# Changing a nanobody against a TonB-like protein

The starting design is a 125-residue nanobody with no well-defined position on its target, a TonB-like protein from Gallaecimonas pentaromativorans. All structures and binding effects here are computed, and none is measured.

Target sequence: MKRILLPALLALAGCSEQPEPQACQGLAACAAQMQQRVVSHADWVCHPELAQYLVVVTVRLDRQGQALGLGVSHSSGNSMVDNQSLEAVQQSLPLYEVSSLSDADFAEASEINFTFAGLDR

Starting nanobody: QVQLVESGGGLVQTGGSLRLSCAASGRTFSKYAMGWFRQAPGKEREFVSSIMPVGDNTFYANSVKGRFTISRDNAKNTVYLQMNSLKAEDTAVYYCAAARGVVFVSGGFVVYDYWGQGTQVTVSS

This is the structural model for those sequences.
Amino acid sequence: MKRILLPALLALAGCSEQPEPQACQGLAACAAQMQQRVVSHADWVCHPELAQYLVVVTVRLDRQGQALGLGVSHSSGNSMVDNQSLEAVQQSLPLYEVSSLSDADFAEASEINFTFAGLDR
Amino acid sequence: QVQLVESGGGLVQTGGSLRLSCAASGRTFSKYAMGWFRQAPGKEREFVSSIMPVGDNTFYANSVKGRFTISRDNAKNTVYLQMNSLKAEDTAVYYCAAARGVVFVSGGFVVYDYWGQGTQVTVSS
Repeated sequence: MKRILLPALLALAGCSEQPEPQACQGLAACAAQMQQRVVSHADWVCHPELAQYLVVVTVRLDRQGQALGLGVSHSSGNSMVDNQSLEAVQQSLPLYEVSSLSDADFAEASEINFTFAGLDR
Repeated sequence: QVQLVESGGGLVQTGGSLRLSCAASGRTFSKYAMGWFRQAPGKEREFVSSIMPVGDNTFYANSVKGRFTISRDNAKNTVYLQMNSLKAEDTAVYYCAAARGVVFVSGGFVVYDYWGQGTQVTVSS
């Protein structure tokens, strides 16, 4: 009986268990790798007292994974949480995973919402 | 850990409608992007629809736009897929999924953490 599907394991970042890195072979795998790297920089998601917060950071990328635009698109209402989430994306730049994508896949990945949500413990 | 349970599948004629439900366990449902996928026999699982945890952002595969509508009820920890104008090609096992991951704005792509067991939808002529 599988309690967690294999793709779902890749989204557990920033707390006690590190997801295994995966080879970046196409849109889905590259998205998972970017998520893992970005969320690993967001320490606040592991703090139980911050579990109520949700932040969305939007980044627009060039073909090399550098930010053409970056900002908090949905504020948590807590400036420290928002700023840490923004910095997590900044520390992950360049998001080099997009440079290996086809033109069609890059068109989909050229603007990304990163969702940071506090973990329940 | 989130558990997801789909319901509402069944047999329906071409042109008919079904409404799928996915009940989620846990108090943090409102934090997750929710999605529907489907897998026909001998085919890979494909994206159907997704809905963000905030705002009213919804995304659809081109093959279902205008026919399917995703919605969520955070008070009931449930996501829905209203399927209208069903076609034989919609026959598949439909899976509910939940994620806190990446969403590509133009494509609606989401990296999903949790998956349900699936519910069968069969569309007959």

Residues are numbered sequentially along each chain, without an antibody numbering scheme. Each variant is made from and compared with the baseline, the best design so far.

## F109->V

What follows from putting a smaller hydrophobic residue at this CDR3 position? F109->V leaves computed binding about the same. Neither version settles on the target, so there are no reliable contacts to compare. The starting design remains the baseline.

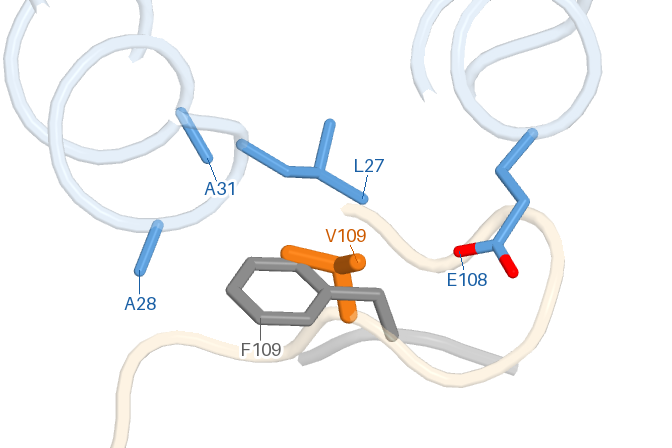
F109->V near target L27, A28, A31 and E108, with the old side chain gray, the new one orange and target residues blue. Each close-up shows one of several predicted models, with close polar atoms joined by dashes; the text counts only contacts that most of the models share.

## G101->D

How does an acid fare in place of a CDR3 glycine? The predicted effect of G101->D is negative. Aspartate adds charge and restricts the backbone, but with neither design reliably placed, contacts cannot explain the result. G101 stays.

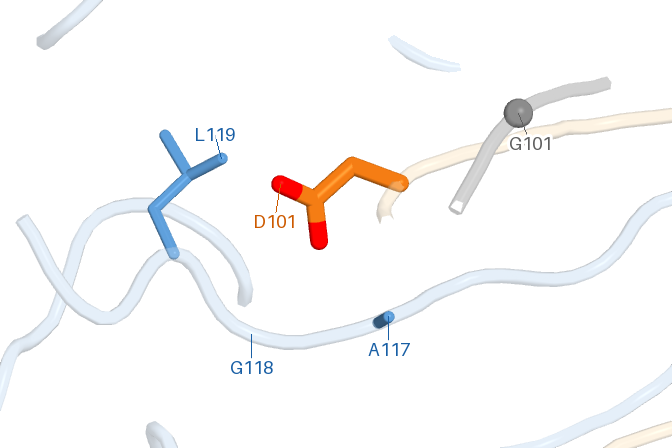
G101->D near target A117, G118 and L119, with the old binder laid onto the new pose.

## R27->Y/V103->F/V105->S

What happens when CDR1 and CDR3 change together? With R27->Y/V103->F/V105->S, predicted affinity rises sharply, and this variant becomes the baseline.

The nanobody now has a defined pose. Its F103 lies against target V56 and N113, and its S105 hydrogen-bonds to target E111 and N113. The binder backbone at 103 and 105 also pairs with the target backbone at N113 and E111, respectively, much as neighbouring beta strands do. Binder Y27, in CDR1, makes no lasting contact. The CDR3 changes look like the likelier cause, although this variant cannot separate the three.

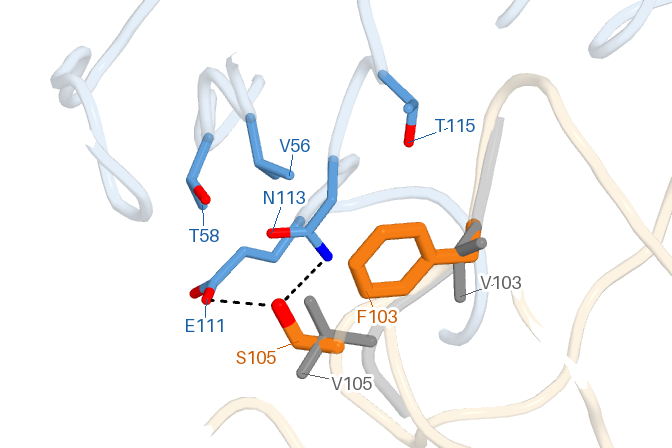
V103->F/V105->S with target V56, T58, E111, N113 and T115.

## F104->H

Can one ring stand in for another in CDR3? F104->H makes the modelled interaction much weaker. Binder F104 rests against target L27, E108, A109 and I112, a largely nonpolar patch where helices meet a strand. With histidine, the defined pose disappears, probably because the smaller, more polar ring fills this patch poorly. F104 is kept.

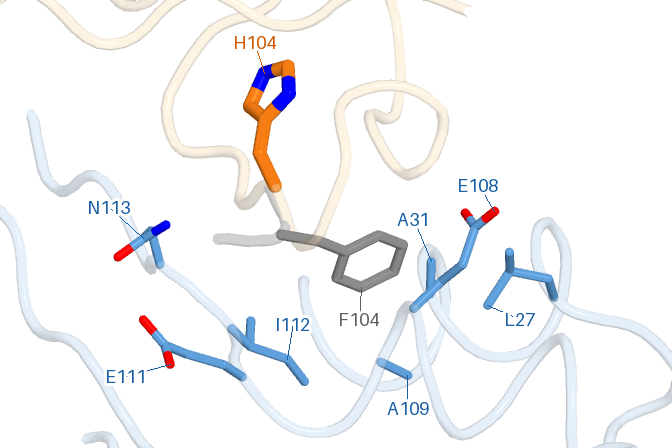
F104->H with target L27, A31, E108, A109 and I112.

## V111->F

What does extra bulk do later in CDR3? After V111->F, predicted affinity is essentially unchanged. Either side chain touches target A32, suggesting that the ring finds little more to cover. New hydrogen bonds from binder V102 to target Q35 and binder S106 to target E108 bring no net computed gain, and the baseline stands.

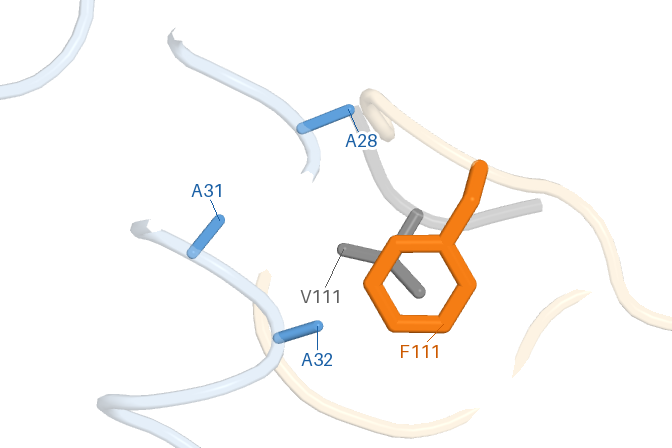
V111->F beside target A28, A31 and A32.

## R100->L

How does trading a CDR3 charge for a hydrophobic side chain play out? R100->L is expected to enhance affinity and is carried forward.

The arginine only grazes target G118 and L119, whereas leucine sits against T115 and A117, small residues that plausibly suit a compact nonpolar partner. Binder F104 also reaches target A31, and binder V102 and S106 gain hydrogen bonds, though V102 loses touch with target I112. The benefit may be spread along the loop.

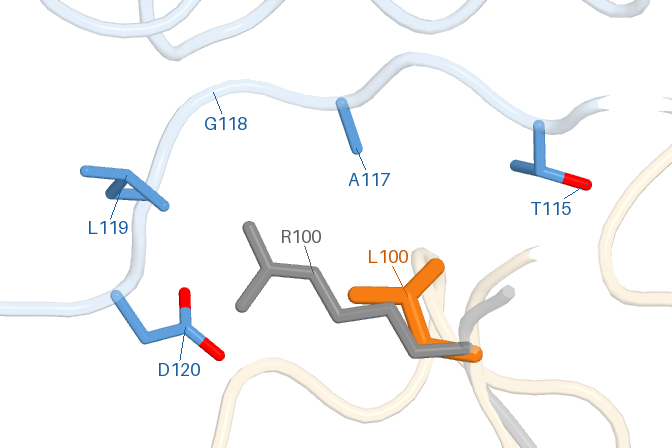
R100->L with target T115, A117, G118 and L119.

## G101->T

What about a small, uncharged side chain at 101? Computed binding goes down steeply with G101->T. The binder's glycine hydrogen-bonds through its backbone to target T115. Threonine loses that bonding and only brushes Q35 and T115, while binder V54, L100 and V111 each lose packing. Together with the aspartate result, this suggests the loop needs glycine's small size or backbone freedom. The change is dropped.

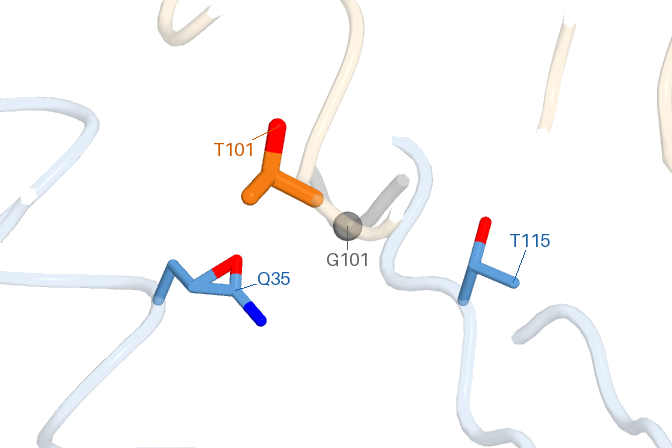
G101->T near target Q35 and T115.

## G108->R

How does the CDR3 glycine at 108 respond to a long, charged replacement? G108->R has no appreciable predicted effect. Glycine has no steady partner, and arginine skims target E108 without forming a salt bridge. Gains at binder V102 and S106 accompany losses at binder K31 and S105, and may cancel them. The baseline keeps G108.

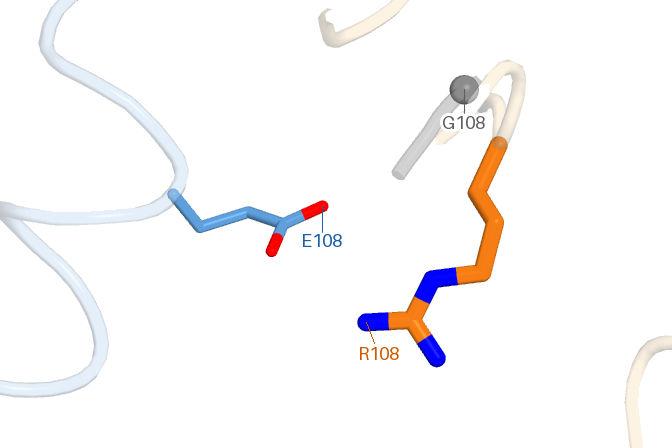
G108->R beside target E108.

## F104->H with L100 in place

What does histidine at 104 do in the present baseline? F104->H again causes a large fall in predicted affinity. Phenylalanine here covers target L27, A31, E108, A109 and I112, and histidine leaves the nanobody without a settled pose. The repeat supports reading F104 as a hydrophobic anchor, and it stays.

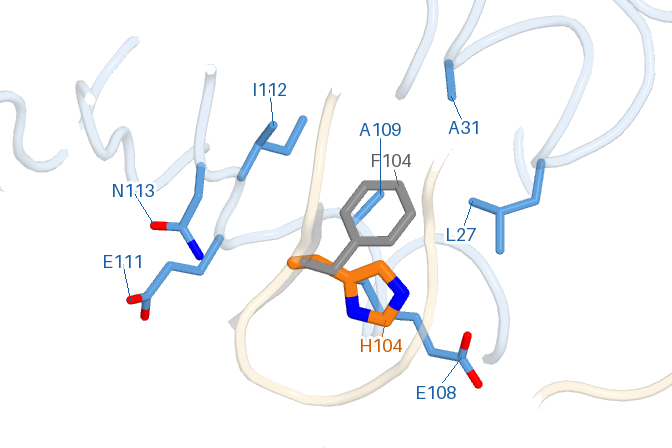
F104->H among target L27, A31, E108, A109 and I112.

## V102->L

What difference does one more carbon make in CDR3? With V102->L the modelled interaction gets stronger, giving a new baseline.

Leucine keeps valine's contacts with target A31, Q35 and F114, including the hydrogen bond from its backbone to Q35, and also reaches I112. It probably fills the space between helix and strand more completely. Binder F109 gains packing against target L27 and A28, and binder S106 against E108. Some contacts go: binder L100 leaves target T115, G101 loses its backbone pairing with T115, and F103 leaves target V56.

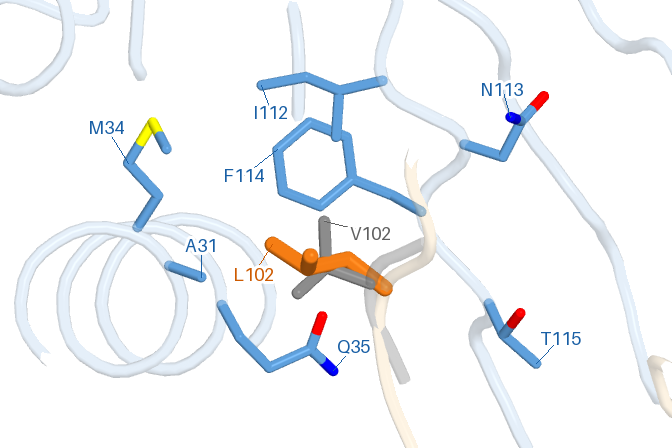
V102->L with target A31, Q35, I112 and F114.

## F103->L

Are leucine and phenylalanine interchangeable at 103? F103->L is expected to reduce affinity greatly. The backbone hydrogen bonds to target N113 survive, but the side chain no longer lies against it. The pose shifts and binder S105 loses hydrogen bonds to target E111 and N113, despite new contacts from binder M52, G101 and S106. The flat ring seems to help hold the loop in place, and it is retained.

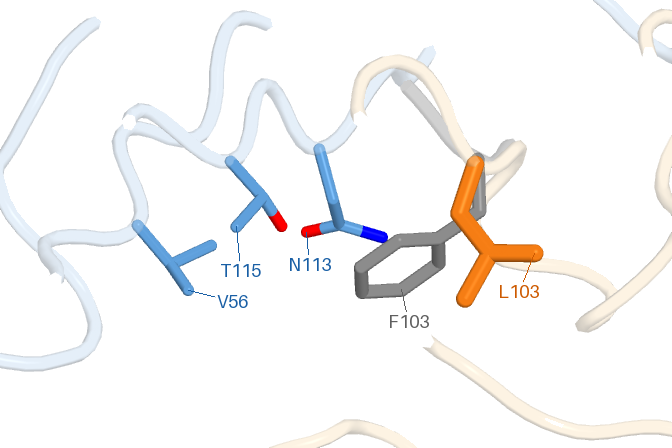
F103->L with target V56, N113 and T115.

## S105->V

What comes of restoring the original residue at 105? The predicted effect of S105->V is strongly negative. Serine hydrogen-bonds to target E111 and N113, and with valine the defined pose is lost. Valine is bulkier and has no hydroxyl to offer these polar partners, a likely explanation. This isolates S105 as an important part of the earlier triple change, and it stays.

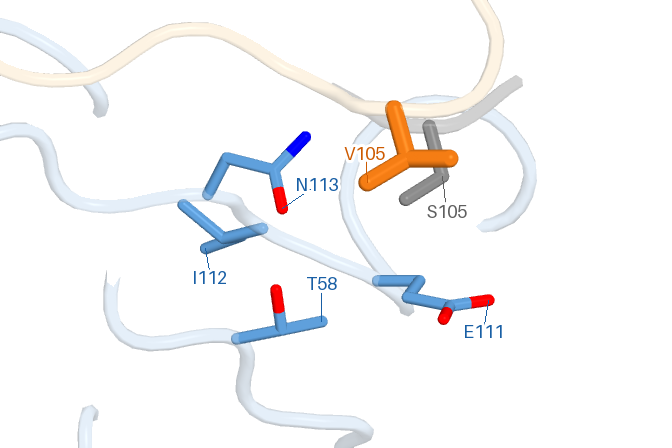
S105->V with target T58, E111, I112 and N113.

## L102->V/F104->Y/Y114->D

How do these CDR3 changes act together? Under L102->V/F104->Y/Y114->D, computed binding drops far below the baseline, so none is adopted.

Binder V102 touches the same residues as leucine, and binder position 114 has no steady contact either way. Y104 covers the nonpolar patch and adds hydrogen bonds to the backbone of target L27 and A31, so the contacts do not explain the drop. The earlier comparison at 102 suggests valine accounts for some of it. Burying a hydroxyl or adding a charge may cost more, but neither is tested alone.

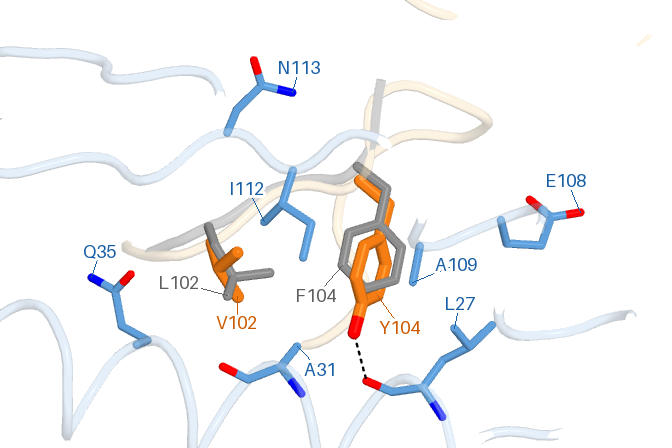
L102->V/F104->Y with target L27, A31, Q35, E108, A109 and I112.

## K31->F/L100->R/L102->V

What results from pairing an aromatic residue in CDR1 with two reversions in CDR3? Predicted affinity falls with K31->F/L100->R/L102->V, and the baseline holds.

Binder K31 forms a salt bridge with target D120 and hydrogen-bonds to the backbone of A51 and G118. Phenylalanine gives these up and lies against Q52, A117 and G118. Binder R100 packs against A117, which L100 now only grazes, and bonds to the G118 backbone, while V102 lacks the hydrogen bond to Q35. Both reversions undo earlier predicted gains, so the loss cannot be pinned on K31->F.

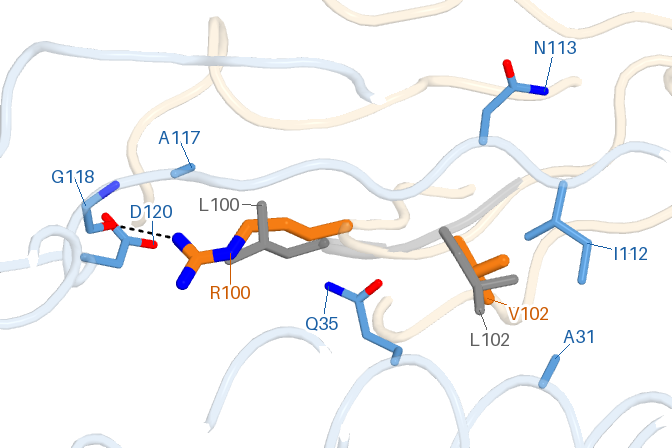
L100->R/L102->V with target A31, Q35, I112, A117 and G118.

## L102->Y

How does an aromatic residue fare at 102? L102->Y weakens the modelled interaction considerably. Tyrosine still touches target A31, Q35 and I112 but loses F114 and the hydrogen bond to Q35. Binder K31, G101 and S106 lose contacts too. The ring is probably too large for a space that valine underfills, and leucine stays.

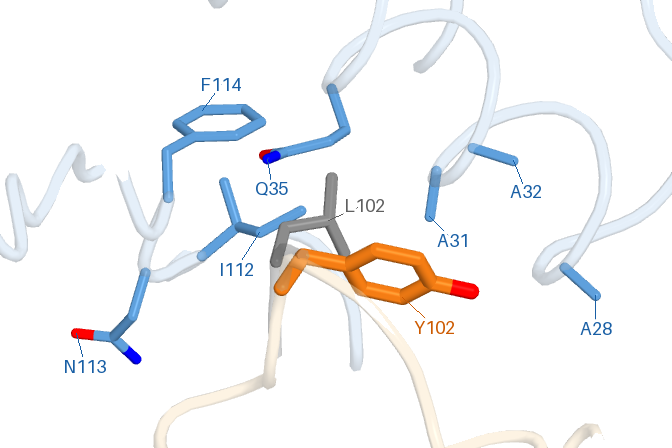
L102->Y with target A31, Q35, I112 and F114.

## What this target wants from a binder

The best design carries R27->Y/R100->L/V102->L/V103->F/V105->S. It has a well-defined modelled interface and far higher predicted affinity than the start.

Final nanobody: QVQLVESGGGLVQTGGSLRLSCAASGYTFSKYAMGWFRQAPGKEREFVSSIMPVGDNTFYANSVKGRFTISRDNAKNTVYLQMNSLKAEDTAVYYCAAALGLFFSSGGFVVYDYWGQGTQVTVSS

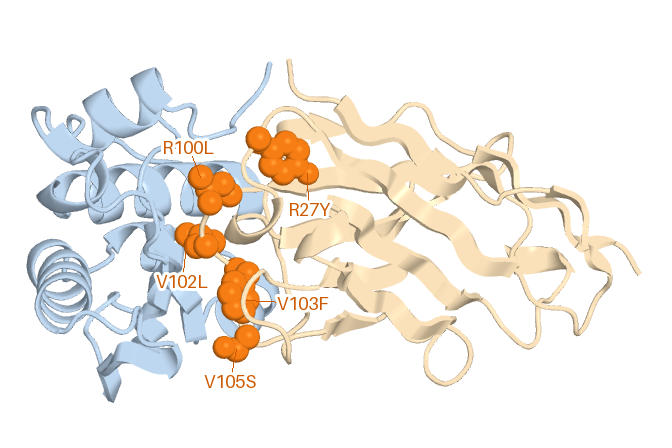
The final complex, with the target pale blue, the binder pale orange and side chains that differ from the start as orange spheres.

The predictions favor a CDR3 that runs along the target strand from E111 to T115, held by backbone hydrogen bonds. Binder positions 101 to 105 carry the interface. They call for glycine at 101, a medium aliphatic side chain at 102 between target A31 and F114, a flat ring at 103 over N113, a nonpolar ring at 104 against L27 and I112, and a small hydroxyl-bearing residue at 105 for E111 and N113. Leucine is preferred to arginine at 100, although its final contact is slight.

Around this core, binder T28 and K31 engage target D120, P53 and V54 rest on target L54, and F109 and V111 cover the helix near target A28. The individual contributions of these contacts are less certain.

The predictions argue against aspartate or threonine at 101, tyrosine at 102, leucine at 103, histidine at 104 and valine at 105. Extra bulk at binder 108 or 111 brings no computed benefit.